# Side-chain swaps in a minibinder for a KilA-N protein

The target is a bacterial KilA-N DNA-binding domain-containing protein.

Target sequence: MAKKESLTPLGRIEHLIQLIRDHRVILDADLARLYGVATKALNQAVKRNRKRFPPDFMFRLTEEEKNEVVTACDHLSRLRFSPVLPCAFTEHGAIMLANVLNSERAVKASVQVVRAFVRLREVLASNRELVHKLAELERRTASHDEQIQAIFEAIRQLLNPPEPPRKKIGFRVRDGRSTHGVERRGGHR

Starting binder: MSKKERMKRELRIFSLALMQFLVETEDLPQEEKKERLRKMADEFEKEADEDMKKFYREVKKLAQ

Predicted complex (target, then binder):
Amino acid sequence: MAKKESLTPLGRIEHLIQLIRDHRVILDADLARLYGVATKALNQAVKRNRKRFPPDFMFRLTEEEKNEVVTACDHLSRLRFSPVLPCAFTEHGAIMLANVLNSERAVKASVQVVRAFVRLREVLASNRELVHKLAELERRTASHDEQIQAIFEAIRQLLNPPEPPRKKIGFRVRDGRSTHGVERRGGHR
Amino acid sequence: MSKKERMKRELRIFSLALMQFLVETEDLPQEEKKERLRKMADEFEKEADEDMKKFYREVKKLAQ
């Protein structure tokens, strides 16, 4: 387990990773803090090295993407008031940025960033069906009822993976403690 | 924006929040996961219209 090496003043680095356009990314302000540079300096380094940042390494959020991320993620709430659209960096983009910055701090932090992306992949792999259900909500074919059911199923899986049934502690369901069930209730068992 | 489009957008935002929740709470005990999910649903419910309030109340029931 490598989780203890990903701790920062911001908490675990994997908690900074967002899902945008089916990419796992870290936003420029978060990455700048991790690498010990001002966000302005980060953006200038990217501009000087544009050839090293193709669209699958780095992209700028749209206004809609910014609004969705700010709403879904508490630690990003201050972005709501910023007039500038943030840049998002994939794992490869984050590594390239550390290379371009070429400081001891950025190089060391980039190893922890990579470990955080590995840890995130492990968490998502351990929850593959849940992640797949949530990702399918983006498909055009889902109705509102299908979206709601997928979310409820995801929540159930997330909260009760090995849990035995316990809803009937006060007993009002057909649990193993049927004190007086109508066993004649049309094949009640 | 129509009512249906707003509901669809809000469900998408909540699903993104659930993805973040999964990552943030993966190592926590189940009772703490339930508590955090109830709290998250409470925050979303505060600004939801009536149809979405029903949805968030059901989420909280699942987290009991």

Every structure here is predicted, and every verdict on binding is computed from those structures rather than measured.

## Round 1: K34H

K34H appears inconsequential for predicted binding. Lys34, on the binder's second helix, rests against target Leu159, and histidine does the same. Nearby, binder Gln30 shifts from target Leu159 to Pro161. Either side chain at position 34 seems able to cover the leucine, and the starting design remains the baseline.

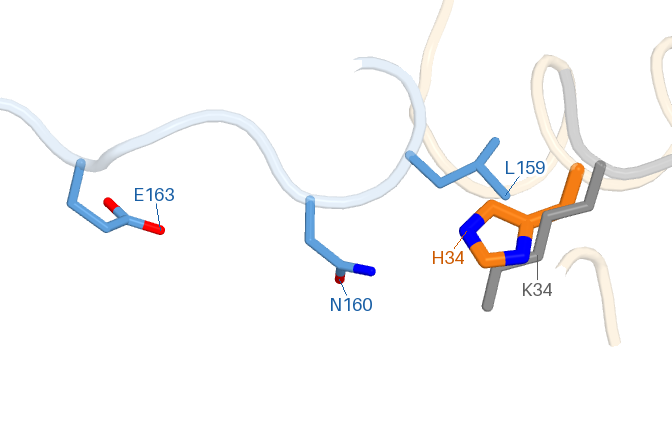
K34H beside target Leu159, Asn160 and Glu163, with the old side chain in gray, the new one in orange and target residues in blue. These views use one predicted model apiece and draw its polar contacts as dashes; the text goes by what most predictions agree on, which may be fewer bonds.

## Round 2: L11Q/I13T

With L11Q/I13T, predicted binding moves downward. Both positions lie on the binder's first helix, where Leu11 meets target Gln147, Ile148 and Ile151, and Ile13 meets target Glu68, Thr71 and Ala72. The variant cannot be placed reliably on the target. More polar side chains probably weaken this packing, though neither swap can be blamed separately. The baseline stays.

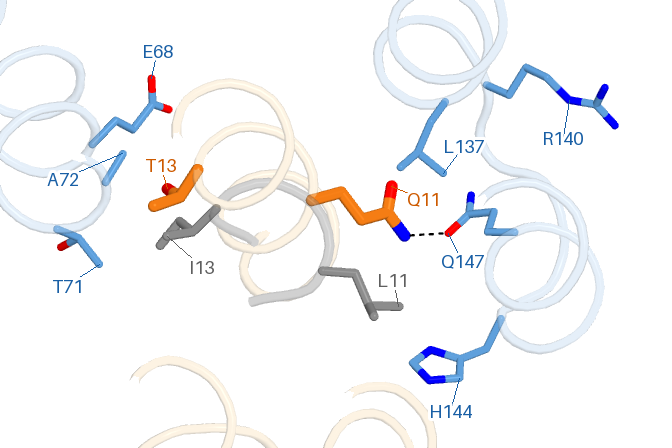
L11Q/I13T with target Glu68, Thr71, Ala72, Leu137, Arg140, His144 and Gln147.

## Round 3: F14Y/L18I

Given F14Y/L18I, the variant is expected to bind less well than the baseline. Binder Phe14 lies against target Ile151, and binder Leu18 against target Leu134 and Ile155. No dependable pose emerges after the swaps, and both are dropped. This hydrophobic surface may dislike tyrosine's hydroxyl, isoleucine's branch close to the backbone, or both.

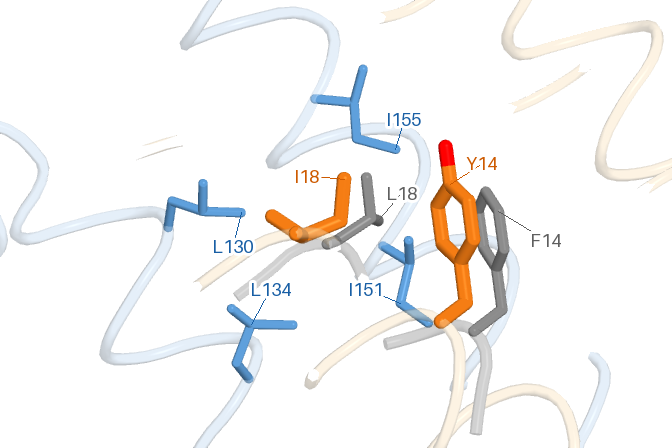
F14Y/L18I among target Leu130, Leu134, Ile151 and Ile155.

## Round 4: E24S

In the E24S variant, predicted recognition of the target is poorer than in the baseline. Glu24, on the binder's first helix, leans on target His15; with serine, the whole binder's placement becomes uncertain. The longer, acidic side chain may complement the histidine better, so glutamate stays.

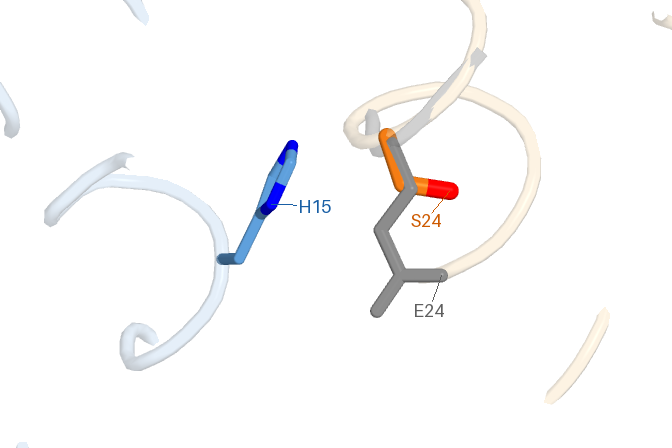
E24S next to target His15.

## Round 5: I13E/E58K

I13E/E58K renders the modelled binder less sticky toward the target. The first swap puts an acid where isoleucine touched target Glu68, inviting repulsion. The second reverses a charge on the binder's third helix, where Glu58 lies against target Phe152. Without a trustworthy pose, these remain possible causes only, and the pair is discarded.

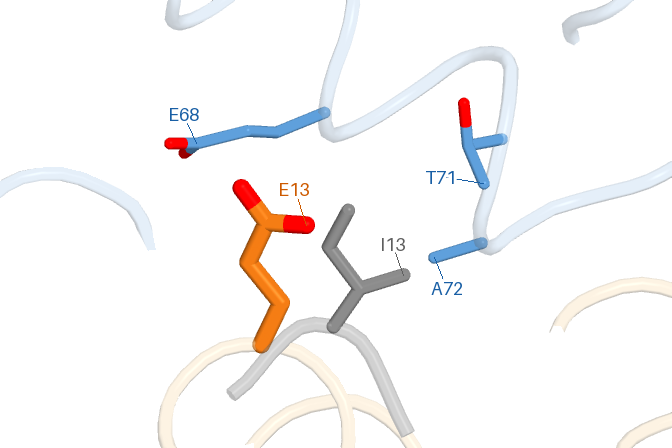
I13E near target Glu68, Thr71 and Ala72.

## Round 6: I13F/E58T

Think of I13F/E58T as a predicted downgrade to binding. Again the complex is uncertain, and the baseline holds. Phenylalanine may be too bulky against target Thr71 and Ala72, or threonine too short to reach target Phe152. Polar, acidic and aromatic replacements for binder Ile13 have all fared worse, but each came with another swap.

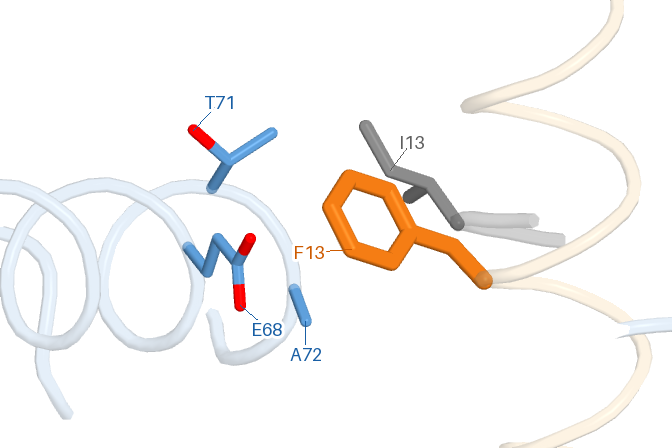
I13F near target Glu68, Thr71 and Ala72.

## Round 7: A17Y/K34E

A17Y/K34E appears detrimental to predicted binding. Binder Ala17 sits against target Ala72, and such a close approach plausibly leaves no room for tyrosine. The other swap reverses the charge beside target Leu159, at a position that tolerated histidine. No convincing pose is available to distinguish their effects, and neither is kept.

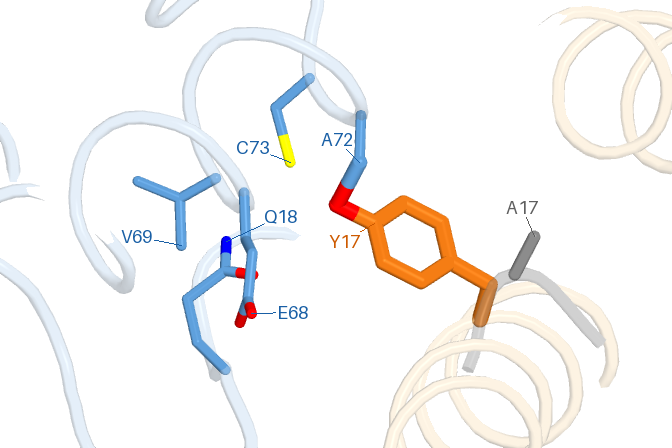
A17Y with target Gln18, Glu68, Val69, Ala72 and Cys73.

## Round 8: K8E

With K8E, predicted binding moves upward. Lys8, early in the binder's first helix, only grazes target Arg140, Ala142, His144 and Gln147, whereas glutamate settles against His144. Replacing a positive charge with a negative one likely suits the neighborhood of an arginine and a histidine, although no salt bridge appears. K8E enters the baseline.

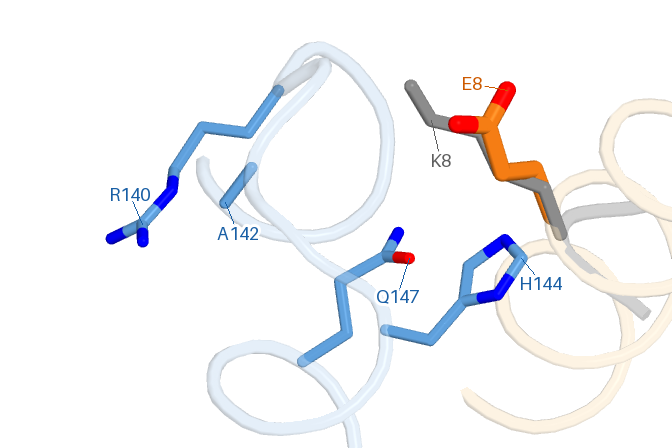
K8E facing target Arg140, Ala142, His144 and Gln147.

## Round 9: L18F

Given L18F, the variant is expected to fall far short of the baseline in binding. Binder Leu18 nestles against target Leu134 and Ile155, and phenylalanine leaves the binder without a credible pose. Both residues are hydrophobic, so shape is the likely issue. Together with the isoleucine variant in round 3, this suggests a site fitted closely to leucine, which stays.

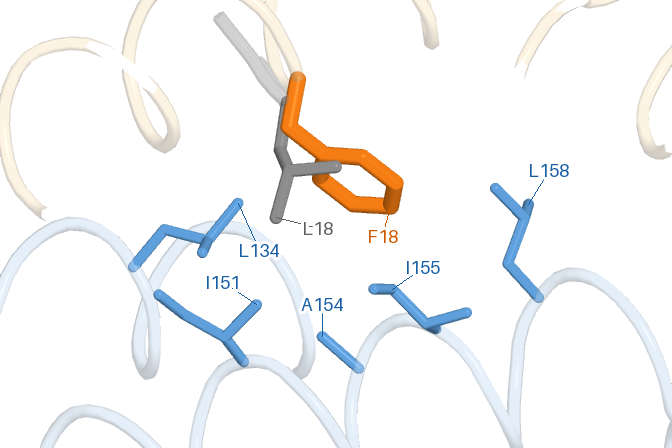
L18F among target Leu134, Ile151, Ala154, Ile155 and Leu158.

## Round 10: S15V

In the S15V variant, predicted recognition of the target improves on the baseline. Ser15, midway along the binder's first helix, only brushes target Leu134, Leu137 and Ile151. Valine packs against these and Glu138, apparently filling a hydrophobic space that the small, polar serine left open. Although binder Leu22 loses touch with target Leu130, S15V is carried forward.

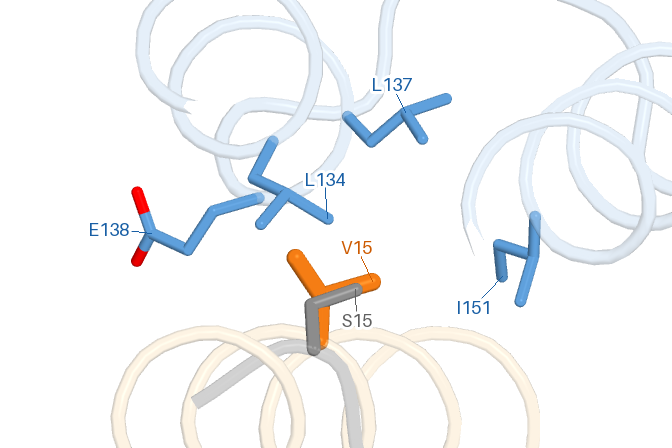
S15V among target Leu134, Leu137, Glu138 and Ile151.

## Round 11: F55V

F55V is predicted to make the binder less sticky. From the binder's third helix, Phe55 spans target Ile148, Ile151 and Phe152. Valine keeps Ile148 and Phe152 but no longer reaches Ile151. A new contact between binder Val59 and target Phe152 apparently cannot make up for the missing ring, so Phe55 is retained.

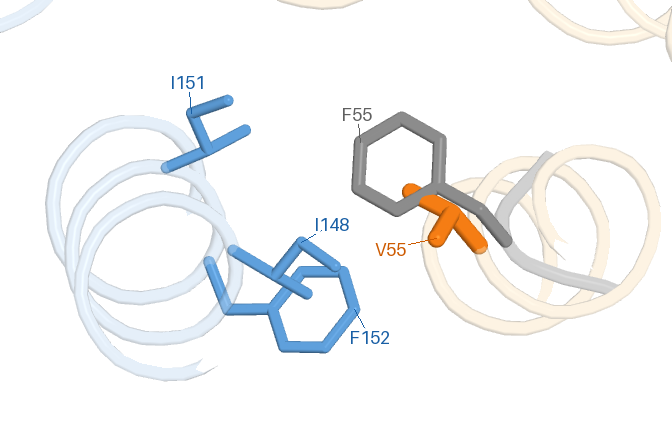
F55V against target Ile148, Ile151 and Phe152.

## Round 12: M19A/E24N

Think of M19A/E24N as a major downgrade to predicted binding. In the baseline, binder Met19 touches target Leu134 and binder Glu24 touches target His15. Shortening both side chains may loosen the first helix's hold, but the variant has no reliable pose to confirm this. The pair is dropped.

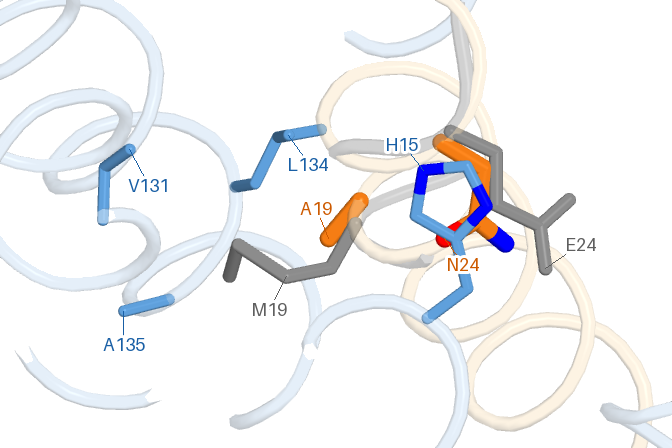
M19A/E24N laid onto the earlier design's pose, with target His15, Val131, Leu134 and Ala135.

## Round 13: L16I/M19R

L16I/M19R appears beneficial to predicted binding. Binder Ile16 keeps leucine's contact with target Glu138 and adds Glu68 and Ala72. Binder Arg19 gives up methionine's contact with target Leu134, but forms a salt bridge with Glu138, packs against target Leu19 and hydrogen-bonds to its backbone. Binder Leu22 also regains target Leu130. Broader packing and well-matched polar partners could each contribute, and both swaps join the baseline.

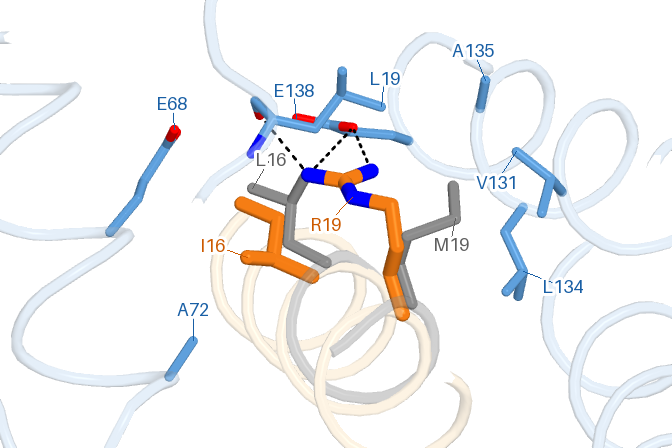
L16I/M19R with target Leu19, Glu68, Ala72, Val131, Leu134, Ala135 and Glu138.

## Round 14: Q30Y/K33L

With Q30Y/K33L, predicted binding moves sharply downward. On the binder's second helix, Gln30 hydrogen-bonds to target Asn160 and the backbone of Leu159; tyrosine preserves both bonds and adds packing on Leu159. Binder Leu33, like the lysine before it, only skims target Leu158 and Leu159. Binder Leu18 loses target Leu158, but the contacts hardly explain so large a drop. The baseline is unchanged.

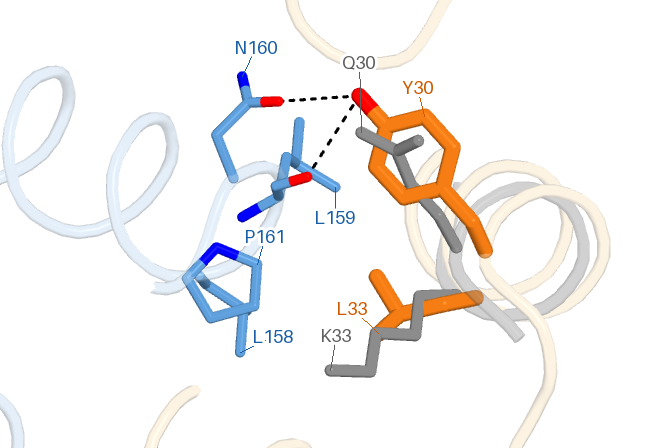
Q30Y/K33L beside target Leu158, Leu159, Asn160 and Pro161.

## Round 15: R19N/E24S

Given R19N/E24S, binding is expected to fall far below the baseline. Binder Asn19 touches target Leu134 but loses arginine's salt bridge to Glu138 and its hold on target Leu19. Binder Ser24 still touches target His15. The lost arginine contacts are a plausible cause, yet E24S was unfavorable alone in round 4 and may share responsibility. Neither swap is kept.

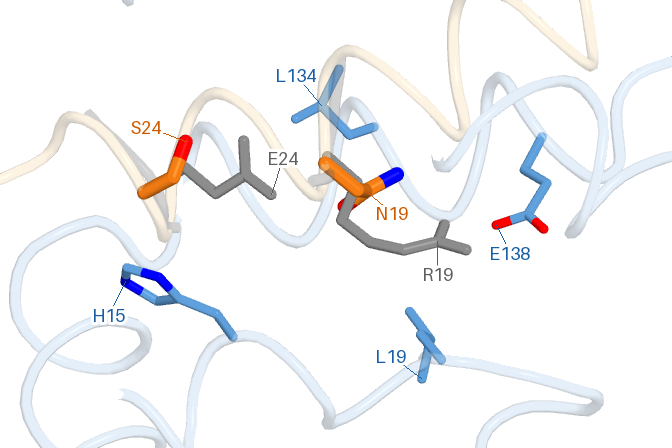
R19N/E24S with target His15, Leu19, Leu134 and Glu138.

## Round 16: K4S/F44R

In the K4S/F44R variant, predicted recognition of the target is better than in the baseline. Binder Lys4 packed against target His144, and Ser4 hydrogen-bonds to it through its own backbone. On the binder's second helix, Phe44 scarcely reached target Thr71 and Ala72, whereas arginine hydrogen-bonds to their backbone. Binder Phe14 also gains target Ile155.

These gains seem to outweigh binder Glu8 leaving His144 and binder Glu43 approaching the like-charged target Asp74. The pair becomes part of the baseline, with the credit undivided.

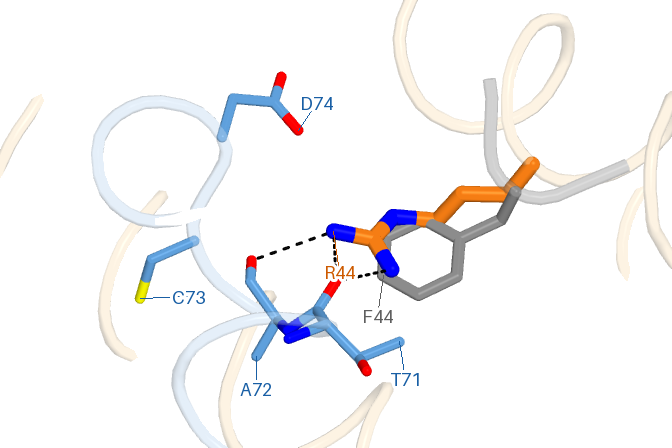
F44R near target Thr71, Ala72, Cys73 and Asp74.

## Round 17: S4A/R19Y

S4A/R19Y leaves the modelled binder less sticky than the baseline. Binder Ala4 makes only slight contact with target His144, losing the hydrogen bond. Binder Tyr19 packs against target Leu19 and Leu124 but forfeits arginine's hydrogen bond and salt bridge.

Elsewhere, binder Glu26 gains a salt bridge to target Arg119 and binder Gln30 a hydrogen bond to target Asn160, while binder Leu22 loses target Leu158. The polar losses at the swapped positions probably dominate, and both swaps are set aside.

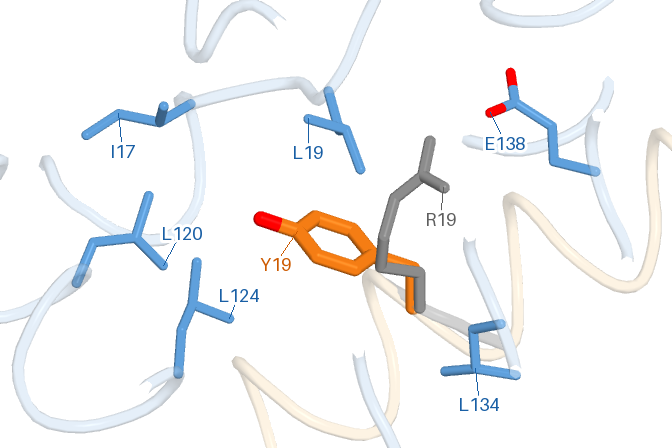
R19Y with target Ile17, Leu19, Leu120, Leu124, Leu134 and Glu138.

## The final design

The best design is the one from round 16, carrying K4S/K8E/S15V/L16I/M19R/F44R. It is predicted to bind far better than the start, with a confidently modelled interface.

Final binder: MSKSERMERELRIFVIALRQFLVETEDLPQEEKKERLRKMADEREKEADEDMKKFYREVKKLAQ

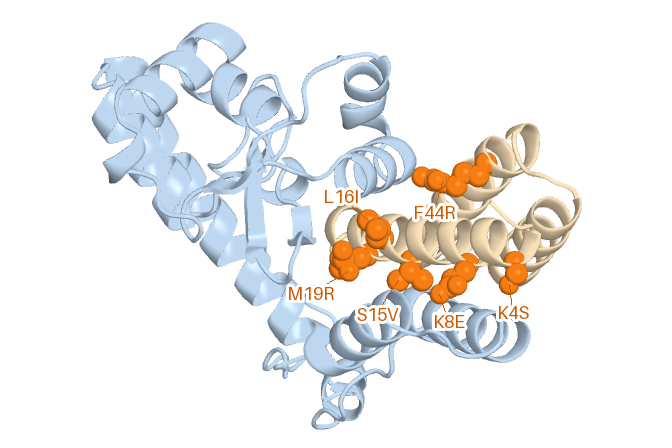
The whole final complex, with the target in pale blue, the binder in pale orange and side chains that differ from the start as orange spheres.

## What this target wants from a binder

The predictions favor a closely fitted hydrophobic core. Binder Leu11, Phe14, Val15 and Leu18 cover the target surface formed by Leu134, Leu137, Ile148, Ile151 and Ile155, while binder Phe55, Val59 and Leu62 extend that cover around target Phe152. Single swaps give the clearest support to valine at position 15, leucine at 18 and a large ring at 55. Against target Glu68, Thr71 and Ala72, paired swaps more tentatively favor isoleucine at binder positions 13 and 16 and a small residue at 17.

Around this core, the predictions favor complementary polar groups. Binder Arg12 pairs with target Glu64 and Glu68, Arg19 reaches target Glu138 and the Leu19 backbone, and Arg44 reaches the backbone of target Thr71 and Ala72. Binder Ser4 and Glu8 suit the region near target His144, and Glu24 suits target His15. The evidence for Ser4, Arg19 and Arg44 comes only from paired swaps, and Arg12 was never varied.

The predictions argue against enlarging binder Leu18, shrinking Phe55 or shortening Glu24. More cautiously, they discourage polar residues at binder positions 11 and 13, bulky rings at 13 and 17, replacing Arg19, and combining Tyr30 with Leu33.